Client: My target is the bacterial peptide methionine sulfoxide reductase MsrA: MSEIAVFGAGCFWGVEERFRTLSGVNSTEVGYCGGNLPNPSYKEVCTGTTDHAEVVKIDFNPRDITYRELLDIFFRSHNPTTLNRQGPDVGTQYRSVVFYSTEEQKVIAEEVLKEQQESGRFDLPIVTQIVELNNYFAAEEYHQKYLYKKGVTSCGL

My starting binder is an antibody Fv: VH: QVQLVQSGAEVKKPGASVKVSCKGSGYTSTDDAIHWVRQAPGQRLEWIGEILAINGKAKYNQKFKGRVTLTVDISASTAYMELSSLRSEDTAVYYCARSDLGSARGLSLDIWGQGTLVTVSS VL: DVVMTQSPLSLPVTPGEPASISCRSSQSSEDEDEFIFINWYLQKPGQSPQLLIYGDSNRASGVPDRFSGSGSGTDFTLKISRVEAEDVGVYYCMQATLSSITFGQGTKVEIK

Computed backbone of the complex, before any changes:
């Protein structure tokens, strides 16, 4: 059994590693989503002119990890209060965004966002976009599991 | 704010070893790599190697393999470069620099230490 | 080994005028297992290098918009649209891959 979640939270190299090793995650893929250029290259997306976000696509087993649990990790693992930026990485490609696949995912994402906003964890308003999944393109193989290939995580999974 | 502060200047004789420290403040990311780069007088920047903050895995420029050892003390937020069998041509300023591997700048050196002059003379 | 070749090696400039520095890689970025990215650094007199441009064309935080990077394949350019006195120093291009880092020779920019 599998379900798909698609999140943008800044540079996808770090974002993928946060989800790749989670119990209940079957696989991850980094890609580009939500922009107006089909089959974009990494260098094209990095111009900031395509409106694509860098995203991780997470294939997960909802019996083992829920969409809500993934969203909790998503909000814990980046700054969701900076418009079109993640730290020093500036551009629409680095925006905080949830691309939902189903109406149930949309409702859950909106609920979690509201909970996070009300939690007192953040000094500024959450600016995370919640939009329908559209125009997803896988990134080049070079980018897949980037930190794992760089040696950040021990091998032998 | 991330800063890298290096140990002070060293004067060494040929054949000795030197160990330069690079202490970070404000970096707690497990995704950081610490690079070492040197600059001999009037010469270009030369990459020595990198070490991963989280696990101490290192990669070396082949030119220095066998003479350089990179280490990290995660609890002290400090990286070290040790260069052995020093020669006069090793006289240079030695820099540490950070790469935030999990960011868009992950193949760049976005934070640099102040440099450590190592002088090798007889 | 990859060789990074900068041109010119010395660039006297007049404040207010544009300047351009070229960087050529001996290796193409067409290798499927290894993307090649060009970064630019400025080393002001007596200072450590500082990142100006990463990923060919992205300005680092706090870098003025008079600096721009461009290029593809093996040929890359750093431009300064209007040189200021504070822009003097040595400019380095750098090629980075997963496995290695190589710097160009440097271009010394100074006021004439």
């Amino acid at each position: 059994m599998s379900e798909i979640a698609v999140f943008g939270a800044g540079c996808f190299w770090g974002v993928e590693e946060r989800f790749r090793t989670l119990s209940g995650v079957n696989s991850t893929e980094v890609g580009y989503c939500g922009g107006n250029l089909p089959n974009p290259s990494y260098k094209e997306v990095c111009t900031g002119t395509t409106d694509h976000a860098e995203v991780v696509k997470i294939d997960f087993n909802p019996r083992d990890i829920t969409y809500r649990e993934l969203l909790d990790i998503f909000f814990r693992s980046h700054n969701p209060t900076t418009l079109n930026r993640q730290g020093p990485d500036v551009g629409t490609q680095y925006r905080s965004v949830v691309f939902y696949s189903t109406e149930e995912q949309k409702v859950i994402a909106e609920e979690v966002l509201k909970e996070q906003q009300e939690s007192g964890r953040f000094d500024l308003p959450i600016v995370t976009q919640i939009v329908e999944l559209n125009n997803y393109f896988a990134a080049e193989e070079y980018h897949q599991k980037y930190l794992y290939k760089k040696g950040v995580t021990s091998c032998g999974l | 704010q991330v800063q890298l502060v290096q140990s002070g200047a060293e004067v060494k004789k040929p054949g000795a070893s030197v160990k330069v420290s690079c202490k970070g403040s404000g970096y707690t990311s497990t995704d950081d790599a610490i690079h070492w780069v040197r600059q001999a007088p009037g010469q270009r920047l030369e990459w020595i190697g990198e070490i991963l903050a989280i696990n101490g895995k290192a990669k070396y420029n082949q030119k220095f393999k066998g003479r350089v050892t990179l280490t990290v003390d995660i609890s002290a937020s400090t990286a070290y470069m040790e260069l052995s069998s020093l020669r006069s041509e090793d006289t240079a300023v030695y820099y540490c620099a950070r790469s935030d591997l999990g960011s868009a700048r992950g193949l760049s050196l976005d934070i640099w230490g102040q440099g450590t002059l190592v002088t090798v003379s007889s | 080994d990859v060789v990074m070749t900068q041109s010119p090696l010395s660039l006297p400039v007049t404040p207010g005028e544009p300047a351009s520095i070229s960087c050529r890689s001996s290796q193409s970025s067409e290798d499927e297992d290894e993307f090649i990215f060009i970064n630019w650094y400025l080393q002001k007199p007596g200072q450590s290098p500082q990142l100006l441009i990463y990923g060919d064309s992205n300005r680092a935080s706090g870098v003025p918009d008079r600096f721009s990077g461009s290029g593809s394949g093996t040929d890359f350019t750093l431009k300064i649209s209007r040189v200021e006195a504070e822009d003097v120093g040595v400019y380095y291009c750098m090629q980075a891959t997963l496995s290695s880092i190589t710097f160009g020779q440097g271009t010394k920019v100074e006021i004439k």

Where do they meet?

Consultant: Heavy-chain CDR-H3 reaches the target's W13, G14, P88, D89, Y94 and K150. CDR-H2 covers the target's G151 and V152, and heavy-chain E50 forms a salt bridge with target K150. The light chain lies against helical target residues, including Y42, K43, Y142 and Y146. Numbering is sequential along each chain, not by an antibody scheme. Every structure and binding effect here is computed, not measured.

Client: Light-chain F37, in CDR-L1, rests against the target's Y42, K43 and Y142. What does F37V do?

Consultant: It is predicted to improve binding and becomes the running best. Valine makes no lasting target contact, but light-chain F35 now reaches target W13. Heavy-chain K59 no longer sits near the like charge of target K150, and light-chain L98 leaves target Y142. Removing the ring may let the surrounding loops settle more comfortably.

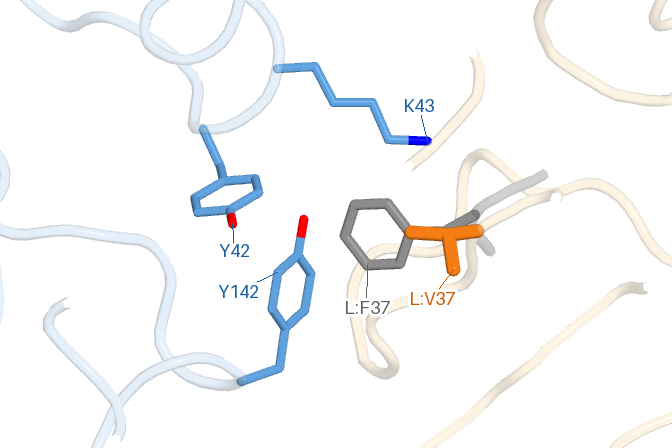
Light-chain F37V is shown with the old side chain gray, the new one orange, and target Y42, K43 and Y142 blue. Each close-up shows one of several predicted models, with close polar atoms joined by dashes; the text goes by what most predictions agree on, which may be fewer bonds.

Client: What about heavy-chain L52H/A104K? L52, in CDR-H2, touches target G151 and V152. A104, in CDR-H3, touches target D89 and Y94, and its backbone hydrogen-bonds to D89.

Consultant: Predicted binding is far weaker, so both swaps are dropped. The model cannot place this variant reliably, which leaves no contacts to interpret, and neither swap can be blamed alone.

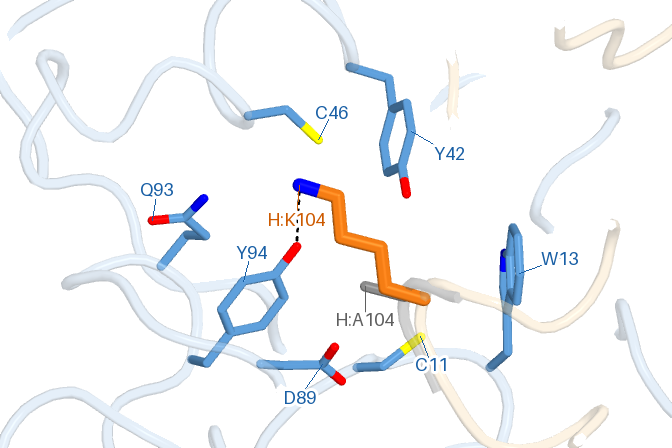
Heavy-chain A104K is shown with target C11, W13, Y42, C46, D89, Q93 and Y94.

Client: And heavy-chain A104R alone, at that same spot beside target D89 and Y94?

Consultant: It scores below the running best. Arginine hydrogen-bonds to target Y42 and Y94 and also lies against C46 and D89, but the backbone hydrogen bond to D89 is gone. Fitting a long side chain here may displace the loop, at a cost the added contacts do not repay.

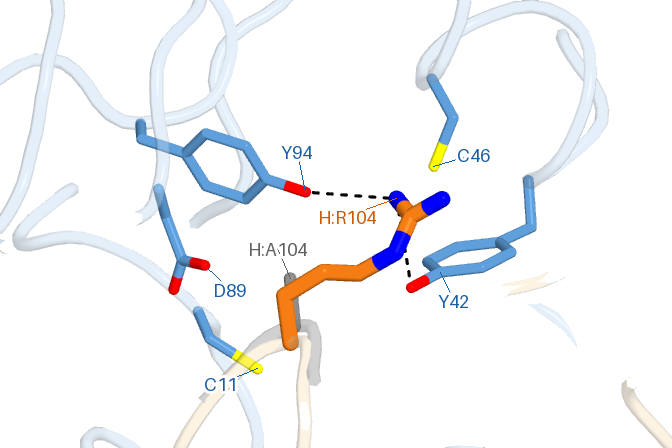
Heavy-chain A104R is shown with target C11, Y42, C46, D89 and Y94.

Client: Heavy-chain G102, in CDR-H3, makes a backbone-to-backbone hydrogen bond with target G14. How does G102F fare?

Consultant: This variant is predicted to bind more tightly and becomes the running best. Packing against target G14 and L147 replaces the hydrogen bond. Elsewhere, heavy-chain L101 loses its contact with target K150, and heavy-chain A104 stops packing against target D89. The ring probably covers enough nonpolar surface, beyond glycine's reach, to outweigh those losses.

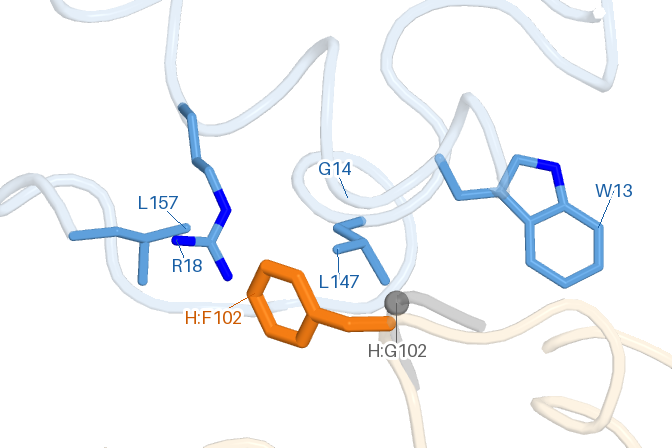
Heavy-chain G102F is shown with target W13, G14, R18, L147 and L157.

Client: What happens with heavy-chain G106L/light-chain T97S? G106, in CDR-H3, only grazes target W13, and T97, in CDR-L3, has no persistent target contact.

Consultant: Predicted binding is stronger, and both swaps join the running best. The leucine nestles against target W13, Y146 and K150, while the serine still makes no stable contact. Heavy-chain L101 regains target K150, and light-chain L98 loses its backbone hydrogen bond to that lysine. Leucine plausibly suits the aromatic rings and the lysine's hydrocarbon stem, but no variant separates the swaps, so the gain belongs to the pair.

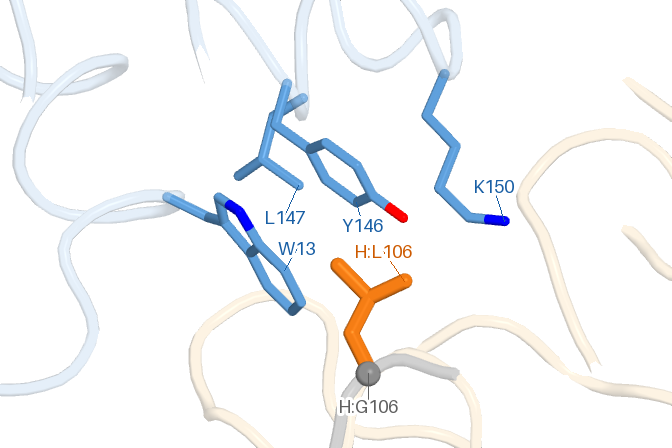
Heavy-chain G106L is shown with target W13, Y146, L147 and K150.

Client: Heavy-chain R105, in CDR-H3, leans on target P88. What does R105L change?

Consultant: Predicted binding is about the same, so arginine stays. Leucine leans on P88 too. The starting design's salt bridge from R105 to target D89 is already absent in the running best, so nonpolar contact with the proline may be all this position supplies.

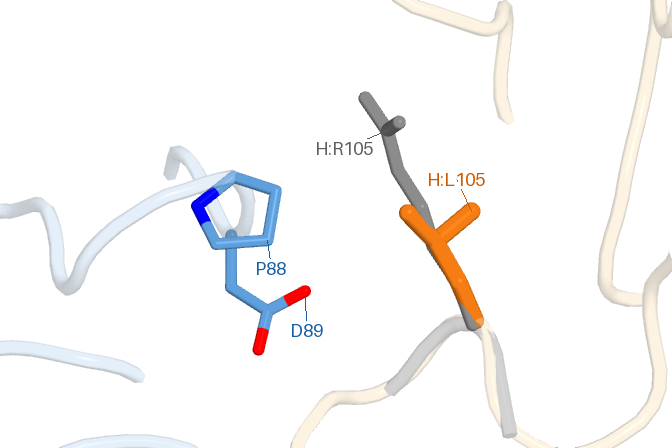
Heavy-chain R105L is shown with target P88 and D89.

Client: Heavy-chain A104 now touches target Y94 and keeps its backbone bond to target D89. What about A104N?

Consultant: That is a far poorer predicted binder. Asparagine keeps both interactions, adds packing against D89 and hydrogen-bonds to Y94, so the contacts do not explain the drop. Taken with the arginine result, it suggests that a larger polar side chain is costly to bury here.

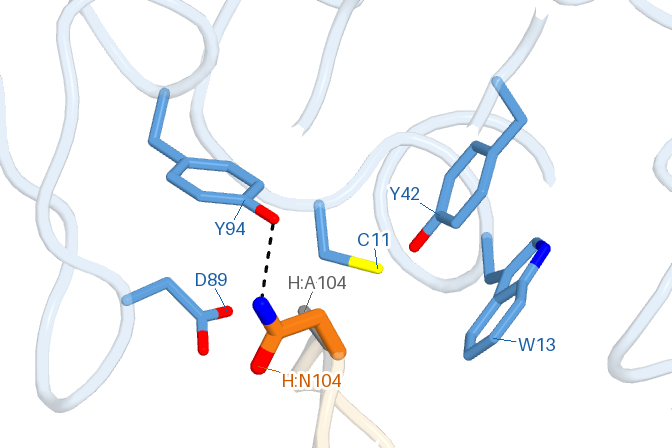
Heavy-chain A104N is shown with target C11, W13, Y42, D89 and Y94.

Client: Light-chain F35, in CDR-L1, sits among target W13, Y42, Y142 and H143. How does F35L compare?

Consultant: It scores about level with the running best and is not carried forward. Leucine loses H143 but keeps the other neighbours, so a sizeable hydrophobic side chain seems sufficient without a ring.

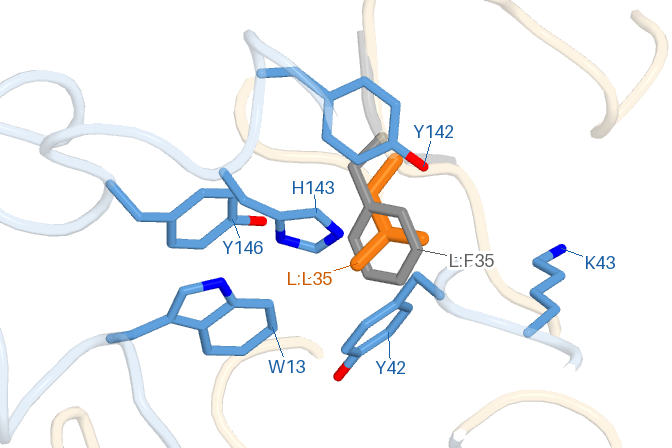
Light-chain F35L is shown with target W13, Y42, K43, Y142, H143 and Y146.

Client: Heavy-chain L107, in CDR-H3, now just brushes target Y146. What does L107A do?

Consultant: It is predicted to impair binding severely. Alanine has no lasting target contact, but losing so light a touch hardly explains the effect. The leucine may support the shape of CDR-H3, positioning its neighbours for the target.

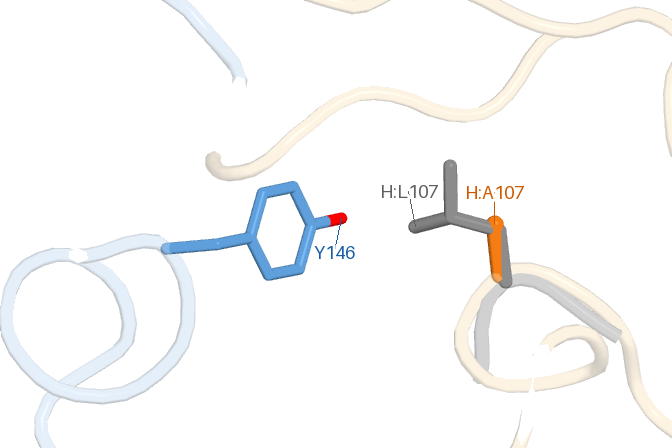
Heavy-chain L107A is shown with target Y146.

Client: And heavy-chain D31S, in CDR-H1, where the aspartate makes glancing contact with target R18?

Consultant: Predicted binding is essentially unchanged, and the running best stands. Serine does not engage the target. Despite the opposite charges, the aspartate's brush with R18 apparently contributes little.

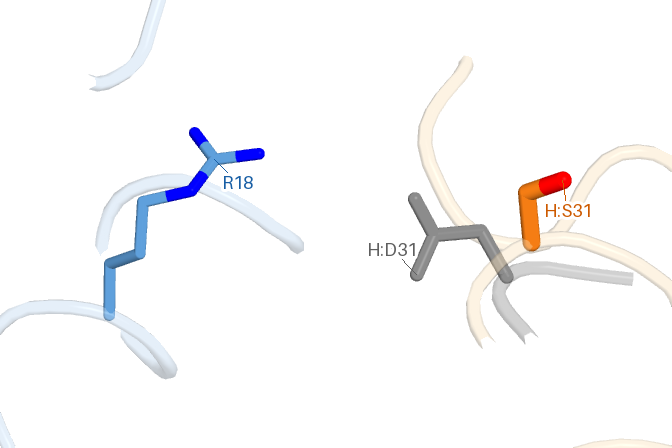
Heavy-chain D31S is shown with target R18.

Client: Heavy-chain L101, in CDR-H3, lies against target K150. What comes of L101D?

Consultant: This variant is predicted to bind far more weakly. Aspartate still touches K150 but forms no salt bridge with it. That lysine already pairs with heavy-chain E50, so the swap probably trades useful nonpolar packing for a partly buried, poorly compensated charge.

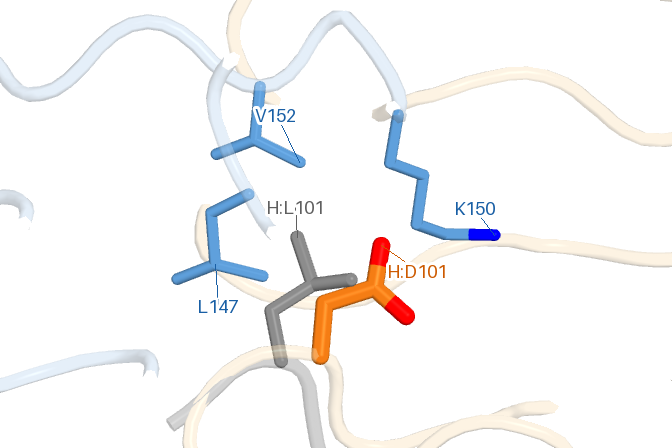
Heavy-chain L101D is shown with target L147, K150 and V152.

Client: How about heavy-chain S103E/light-chain L98W? S103, in CDR-H3, skims target C11, W13, P88 and D89. L98, in CDR-L3, rests on target Y146 and K150.

Consultant: The pair scores far below the running best, and its modelled placement is too uncertain to read contacts from. Glutamate could repel D89, or tryptophan could crowd the target helix, but the effects cannot be separated.

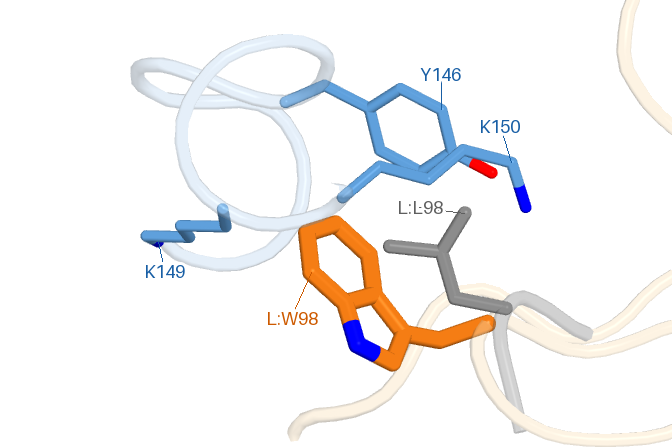
Light-chain L98W is shown with target Y146, K149 and K150.

Client: What does heavy-chain S103D do alone, replacing that same lightly touching serine?

Consultant: Predicted binding is much weaker. Aspartate meets target P88 and brings its negative charge close to target D89. Repulsion is the likely cause, and it would fit the glutamate-bearing variant too.

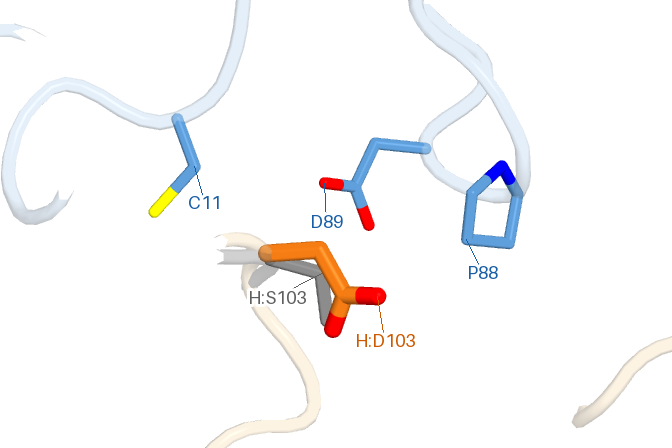
Heavy-chain S103D is shown with target C11, P88 and D89.

Client: Light-chain D31, in CDR-L1, has only marginal contact with target Y142. What about D31T?

Consultant: It makes no appreciable difference to predicted binding, so aspartate stays. Threonine's contact with Y142 is just as faint, which suggests a peripheral position.

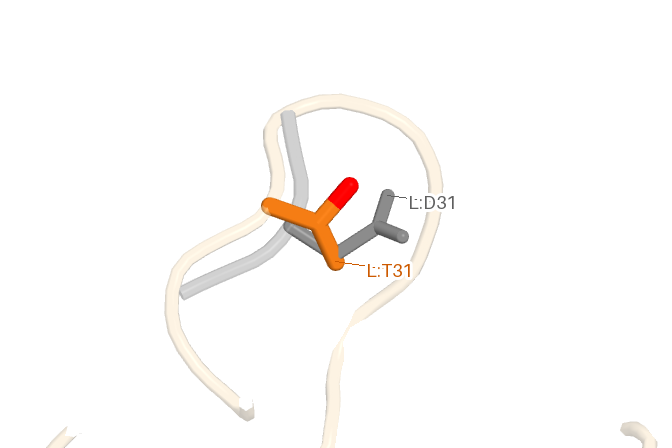
Light-chain D31T is shown, with no target residue near enough to be drawn.

Client: Which design is best overall?

Consultant: The one carrying heavy-chain G102F/G106L and light-chain F37V/T97S: VH: QVQLVQSGAEVKKPGASVKVSCKGSGYTSTDDAIHWVRQAPGQRLEWIGEILAINGKAKYNQKFKGRVTLTVDISASTAYMELSSLRSEDTAVYYCARSDLFSARLLSLDIWGQGTLVTVSS VL: DVVMTQSPLSLPVTPGEPASISCRSSQSSEDEDEFIVINWYLQKPGQSPQLLIYGDSNRASGVPDRFSGSGSGTDFTLKISRVEAEDVGVYYCMQASLSSITFGQGTKVEIK

It is a far better predicted binder than the starting design, and its interface is modelled with confidence.

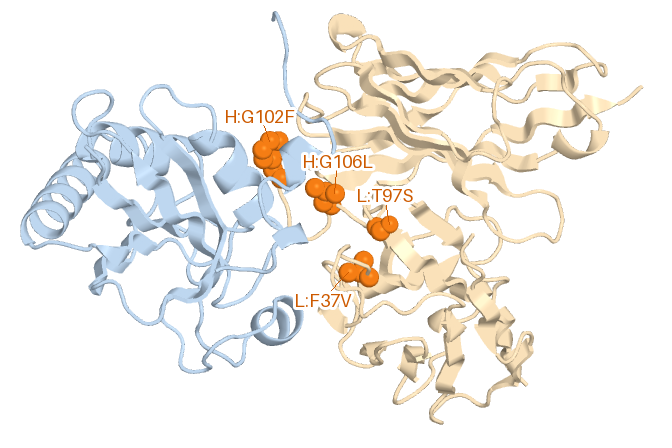
The final complex is shown with the target pale blue, the binder pale orange, and side chains that differ from the start as orange spheres.

Client: So what does this target want from a binder?

Consultant: The predictions favor a largely hydrophobic CDR-H3. Heavy-chain F102 covers target G14, R18 and L147, heavy-chain L106 meets target W13, Y146 and K150, and heavy-chain L101 also rests on that lysine. They favor keeping heavy-chain A104 small, with its backbone bonded to target D89, and keeping the bulk of heavy-chain L107 despite its scant contact.

Around that loop, the modelled salt bridges join heavy-chain E50 to target K150 and light-chain D56 to target K43, which also bonds to the backbone of light-chain I36. Heavy-chain L52, I54 and N55 hold the target's G151–V152 stretch, and light-chain L98 covers target Y146 and K150, though no variant isolates any of these positions. Valine is favored over phenylalanine at light-chain 37, while leucine serves about as well as the original residue at light-chain 35 and heavy-chain 105.

The predictions argue against acidic side chains at heavy-chain 101 and 103, larger polar or charged ones at heavy-chain 104, and trimming heavy-chain 107 to alanine.